Q: What is the target, and where does the binder sit?

A: It is an addiction module antidote protein from Desulfovibrionaceae. The site is mostly helical and lies mainly toward the N-terminus, with both hydrophobic and charged side chains.

Q: The target sequence is: MSKELRGAVPFDEGMADMYRKNPEMAAGMLNQCLEDGDAEMLLVTLRQIAKAFGGVSHVAEMAGLSETSLYRTLSRNGNPNLKTLMSISNVIGMRLAFVPKTPSSARP

The starting design, a 76-residue minibinder, is: MTKKEKRRKLIYEFFQNLYDQMLEAKKRGLDEEYFSEDNLDLVKQAVDKFVKYLKKKYPKATDEEILEIAEKIFKQ

This is the structural model for those sequences.
Amino acid sequence: MSKELRGAVPFDEGMADMYRKNPEMAAGMLNQCLEDGDAEMLLVTLRQIAKAFGGVSHVAEMAGLSETSLYRTLSRNGNPNLKTLMSISNVIGMRLAFVPKTPSSARP
Amino acid sequence: MTKKEKRRKLIYEFFQNLYDQMLEAKKRGLDEEYFSEDNLDLVKQAVDKFVKYLKKKYPKATDEEILEIAEKIFKQ
């Protein structure tokens, strides 16, 4: 109440509802952000998926952050460290993986 | 308008309706951070990512089929 809905945004709520109803889309949307090199949307999408799959309070607790810190970290201007990103991924039921890009024809 | 432009406009209008709900909530004293100009840009980017995701998942689908899938997902 005094936190003005704790950073909740109707856009975030609508997207979170979509992910709750279509959980198989979550990884694909995250991976699309990564393919585009769009770190800002990656963080926003992670926030929406965190809201959908465990709730922001739960994800923050498991990642060792306050809710306020989690919202700041997963804003378009945020910069989570790697451990934080891995913790968030684990709580939402995902793991980070490296996928080779299409190699240059010059590579041995 | 091409079918592709019509489809993108329809998906954009769906996300715009969510934005209109945000504006209504703002009249009730919500934080300015909720309704920054960046939210509209984020909605547009989300629609673009969503369409790209669907086209990759259904590479044989026509533009109309992608639209039908998108509408089904959002109205589910």

How are mutations judged?

A: All structures and binding effects here are computed from models of the complex, not measured. Each variant is compared with the baseline, the best design so far.

Q: What does M22K+Y34F do?

A: The pair is predicted to be neutral. Binder position 22 has no lasting contact either way. In helix 2, F34 keeps target V9 and P10 but loses G7, A8 and the tyrosine's hydrogen bond to the A8 backbone, which therefore seems dispensable.

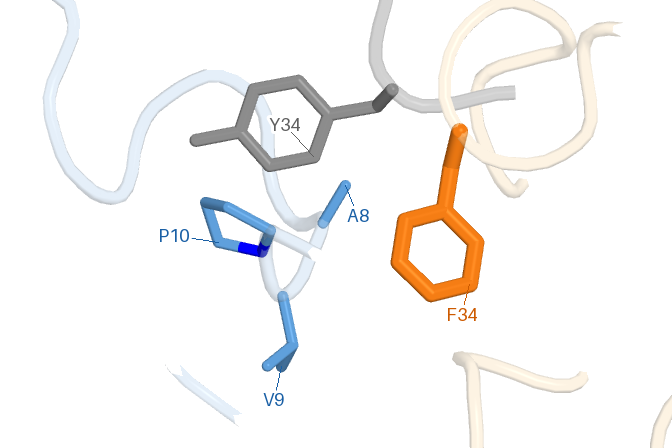
Y34F beside target A8, V9 and P10, with the old side chain gray, the new one orange and target residues blue. Throughout, dashed lines are the polar contacts of just the one model drawn; the description keeps to bonds found in a majority of the models.

Q: And F15W+L18M, in helix 1?

A: Predicted binding stays about the same. Neither ring at binder position 15 engages the target. L18 only grazes target P10 and G14, whereas the flexible M18 rests against target F11, without evident gain.

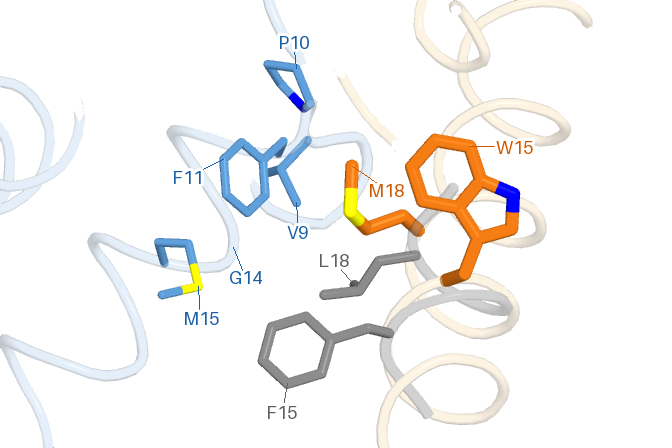
L18M and F15W with target V9, P10, F11, G14 and M15.

Q: What about A46I, in helix 3?

A: Predicted affinity falls. Binder A46 lies against target F11, and isoleucine also reaches M15 and M41. More contact need not mean a better fit: the branched side chain may crowd a spot suited to alanine.

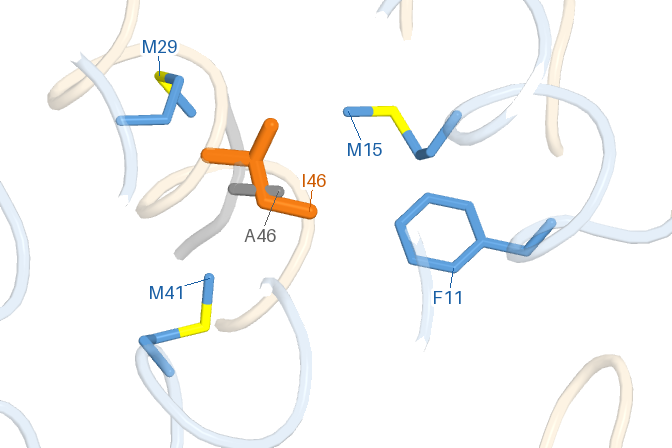
A46I among target F11, M15, M29 and M41.

Q: How does D38S+F74L fare?

A: It is predicted to be neutral. Binder position 38 trades its salt bridge with target R76 for a backbone hydrogen bond, and the smaller L74, in helix 4, only brushes target M18. Elsewhere, binder Q76 meets target K21, while binder V43 and A46 leave target F11.

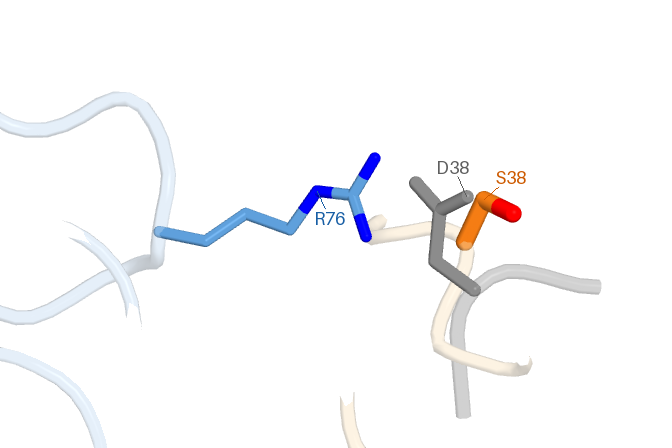
D38S beside target R76.

Q: What happens with D31I+I73R?

A: Predicted binding is much weaker, and the complex can no longer be modelled with confidence. Binder D31 had no lasting contact, and I73 lightly touched target M18, N22 and M25. A charge near those methionines could be costly, as could disturbing the binder's fold, but neither mutation can be singled out.

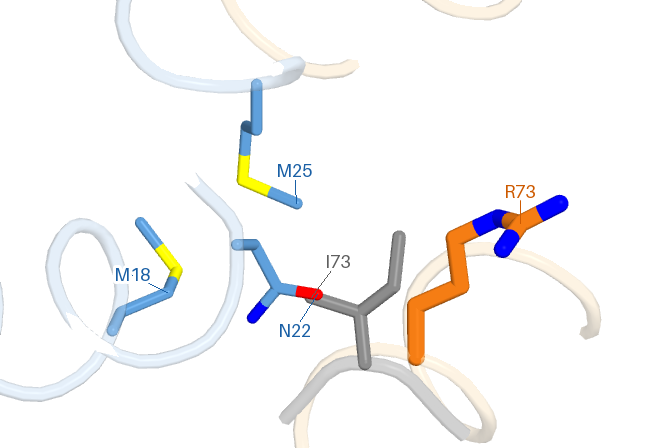
I73R with target M18, N22 and M25.

Q: And F15G+K52F?

A: This is computed to be unfavorable. In helix 3, F52 still lies against target Q32 but cannot form the lysine's salt bridge with D36, although binder L42 gains target M41. Position 15 stays off the interface, but glycine could loosen helix 1, so either mutation may contribute.

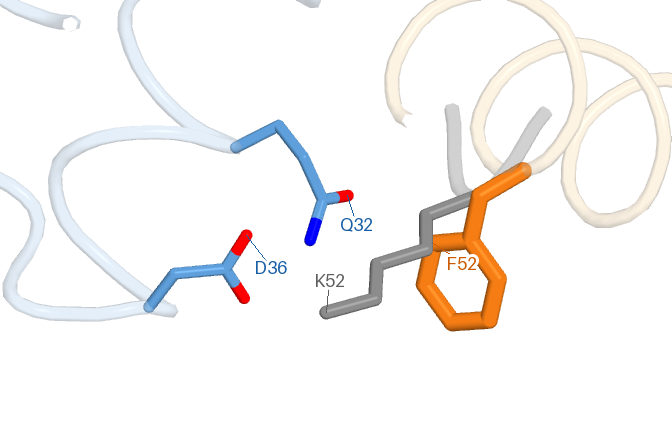
K52F beside target Q32 and D36.

Q: What does K52L do alone?

A: Predicted affinity falls. Like phenylalanine, leucine keeps target Q32 and loses the bridge to D36, and a new contact between binder F50 and target M18 does not compensate. Both variants suggest that this position needs its positive charge.

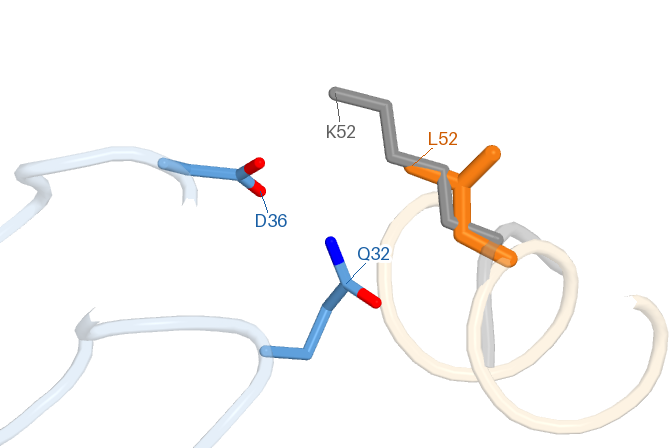
K52L beside target Q32 and D36.

Q: What about D38A?

A: Predicted binding is essentially unchanged. The binder's aspartate bridged to target R76, which alanine hardly reaches. Together with the serine variant, this suggests that the bridge adds little, perhaps because binder D41 also pairs with that arginine.

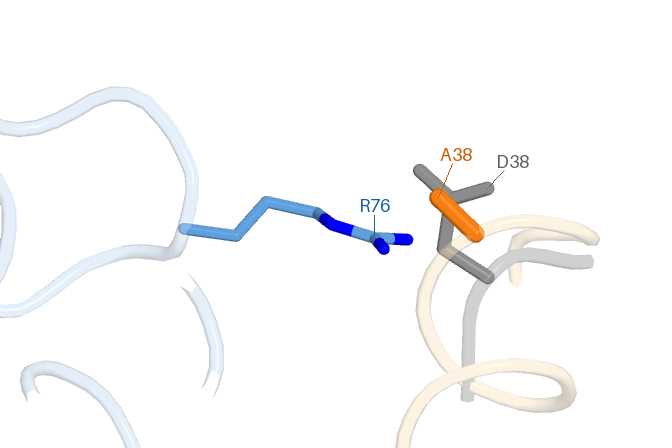
D38A beside target R76.

Q: And M22Y?

A: It is predicted to be neutral. The tyrosine reaches from helix 1 to target P10, where methionine had no steady partner, and binder F50 picks up target M18. Rings often stack well on proline, but the baseline remains the starting design.

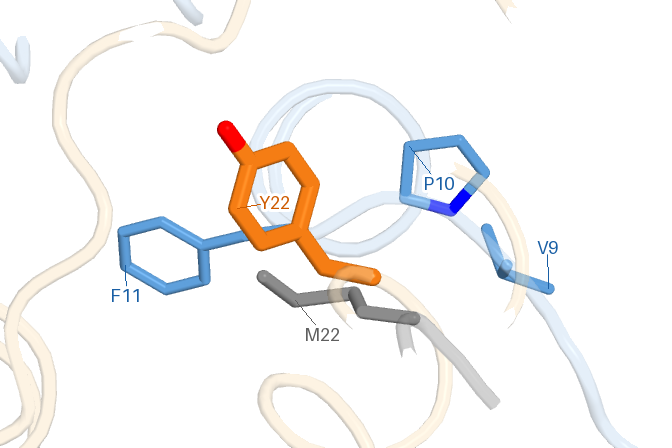
M22Y with target V9, P10 and F11.

Q: How does K4E+Q45K fare?

A: Predicted binding is stronger, and this becomes the baseline. In helix 3, Q45 simply lay against target M41. K45 keeps that contact and adds salt bridges to target D38 and E40, despite the like charge of target R76 nearby. Binder F50 also gains target M18. The bridges are a plausible cause, but K4E, which makes no lasting contact, may contribute too.

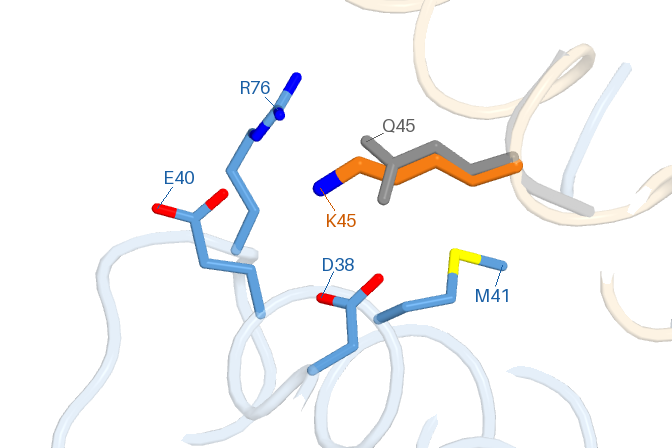
Q45K among target D38, E40, M41 and R76.

Q: What does M22K+Y34F do on this baseline?

A: Predicted affinity holds level. Here binder M22 touches target P10, a contact that lysine gives up, and F34 retains P10 but loses target V9. These helix 1 and helix 2 contacts appear to tolerate trimming.

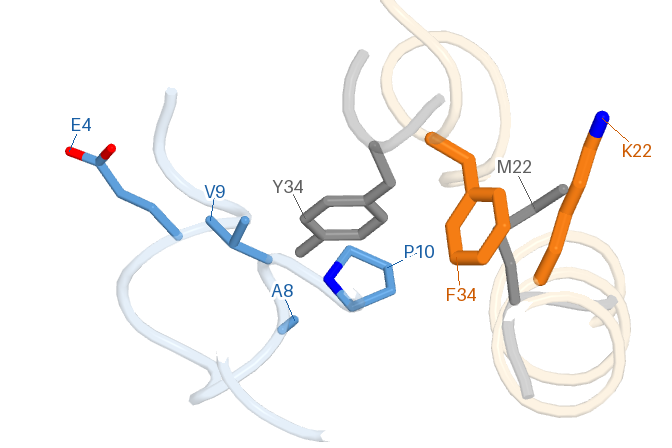
Y34F and M22K with target E4, A8, V9 and P10.

Q: And Q21E, in helix 1?

A: The mutation is predicted to be neutral. Binder Q21 only skims target P10, and glutamate has no steady partner. Binder D48 also moves away from the like-charged target D36, with no clear benefit.

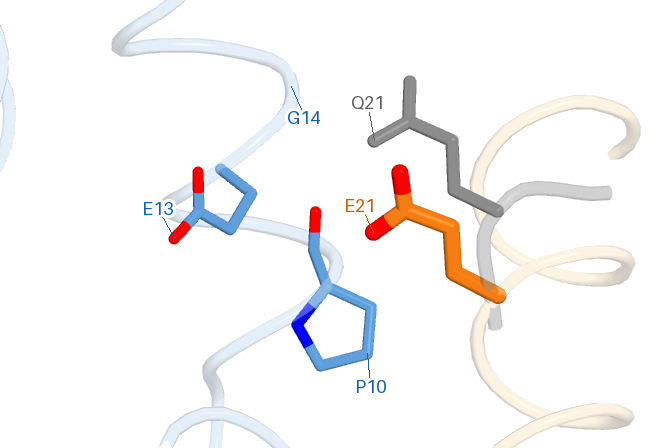
Q21E with target P10, E13 and G14.

Q: What about E71K, in helix 4?

A: Predicted binding hardly changes. Neither side chain engages the target, which probably explains why the charge reversal is tolerated. Binder K45 does settle more closely against target D38.

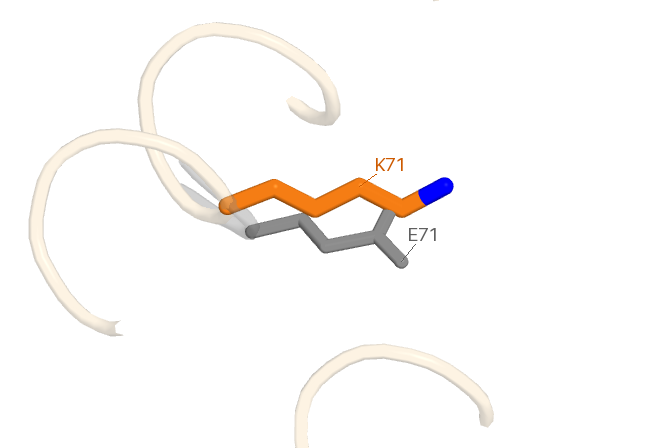
E71K, with no target residue close enough to be drawn.

Q: How does K3P+K45R do?

A: It is computed to be neutral, though the binder shifts and its L42 gains target M41. Position 3, at the start of helix 1, stays off the interface. R45 reproduces the lysine's bridges to target D38 and E40 and its contact with M41.

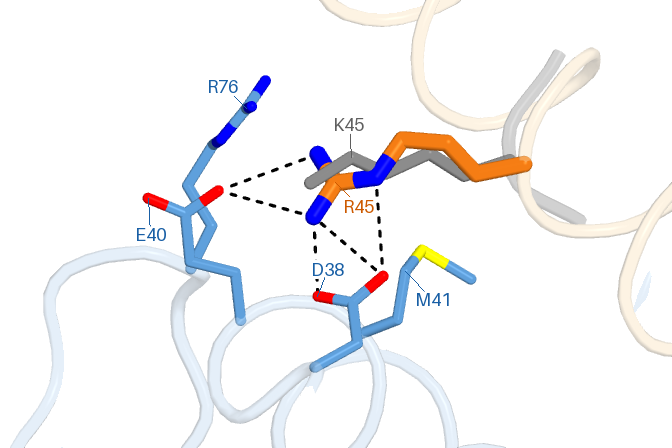
K45R among target D38, E40, M41 and R76.

Q: And F74N?

A: Predicted affinity is about the same. In this baseline, binder F74 has no lasting target contact, so there is little to lose. Asparagine just grazes target M18, and binder Q21 moves against target P10.

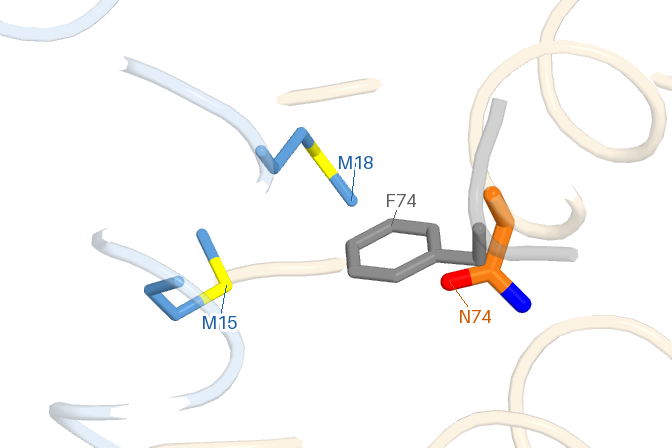
F74N with target M15 and M18.

Q: What happens with A46P?

A: It is predicted to be strongly deleterious, leaving no reliable model of the complex. Binder A46 sat against target F11 and M15. Proline lacks the backbone NH that a helix needs and probably distorts helix 3. Given the isoleucine result, this spot seems to suit a small, helix-friendly residue.

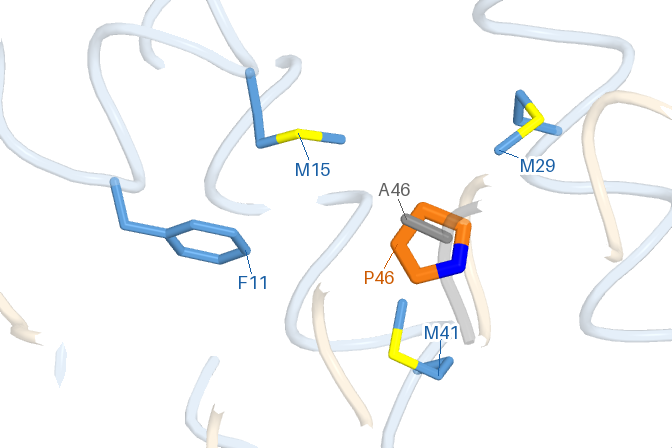
A46P among target F11, M15, M29 and M41.

Q: What does K45R do alone?

A: Predicted binding is comparable to the baseline. Arginine keeps the bridges to target D38 and E40, the M41 contact and the proximity to R76. Binder Q21 and L42 gain target P10 and M41, respectively. Either long, positive side chain appears to serve.

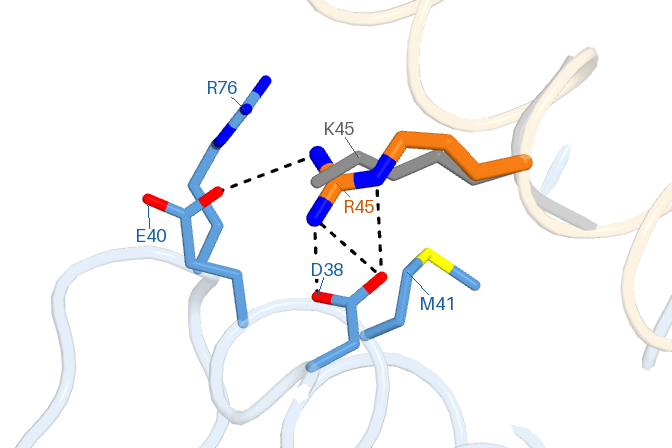
K45R with target D38, E40, M41 and R76.

Q: And K3E?

A: Predicted affinity rises sharply, making this the baseline. Binder position 3 has no lasting contact before or after, so local contacts do not explain it. The binder shifts: its E13 and F14 meet target M18, and its E13 hydrogen-bonds to target N22. Binder F50 leaves target M18, and binder Q76 loses a backbone hydrogen bond to target K21. Glutamate may stabilize the start of helix 1 or alter long-range electrostatics. Merely removing lysine seems insufficient, since the K3P variant was neutral.

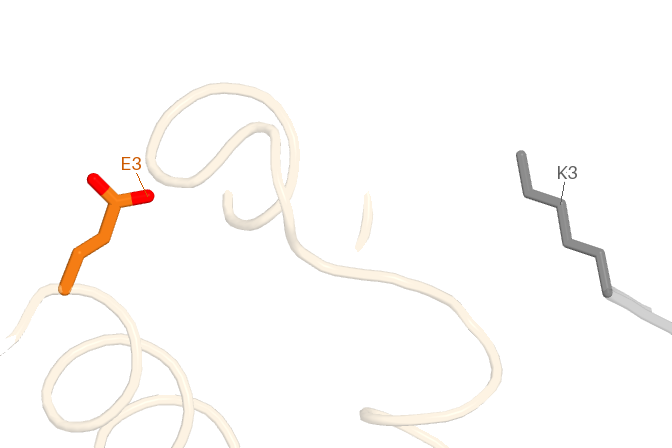
K3E, with the old binder laid onto the new pose and no target residue close enough to be drawn.

Q: Which design is best overall?

A: The one carrying K3E+K4E+Q45K, with a confidently modelled interface and much stronger predicted binding than the start. Its sequence is: MTEEEKRRKLIYEFFQNLYDQMLEAKKRGLDEEYFSEDNLDLVKKAVDKFVKYLKKKYPKATDEEILEIAEKIFKQ

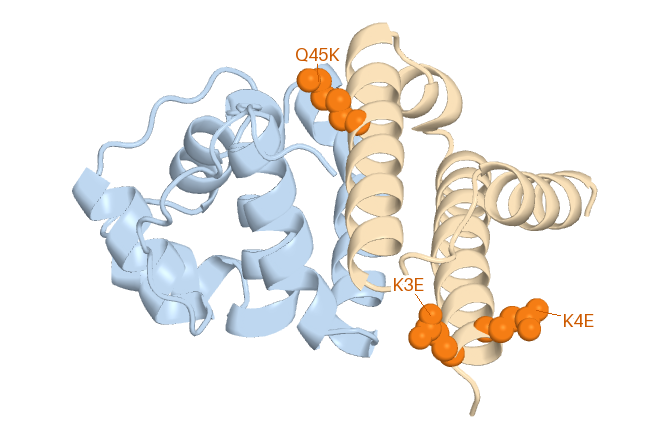
The final complex, with the target pale blue, the binder pale orange and side chains that differ from the start as orange spheres.

Q: What does this target want from a binder?

A: The predictions favor a hydrophobic center bordered by complementary charges. Binder L42, V43 and A46 cover target F11, F50 and Y53 meet target M25, and F14 lies against target M15, M18 and M25. Of these, only position 46 is varied, and alanine is preferred there.

Along helix 3, the predictions favor lysine at 52, facing target D36, and lysine or arginine at 45, near target D38 and E40, although the gain at 45 is not separated from K4E. Binder K49 and K56 also pair with target acids. Away from the interface, glutamate is favored at binder position 3, while 21, 22, 34, 38, 71 and 74 tolerate the mutations tried. The changes to avoid are isoleucine or proline at 46, hydrophobic replacements for K52, and the D31I+I73R pair.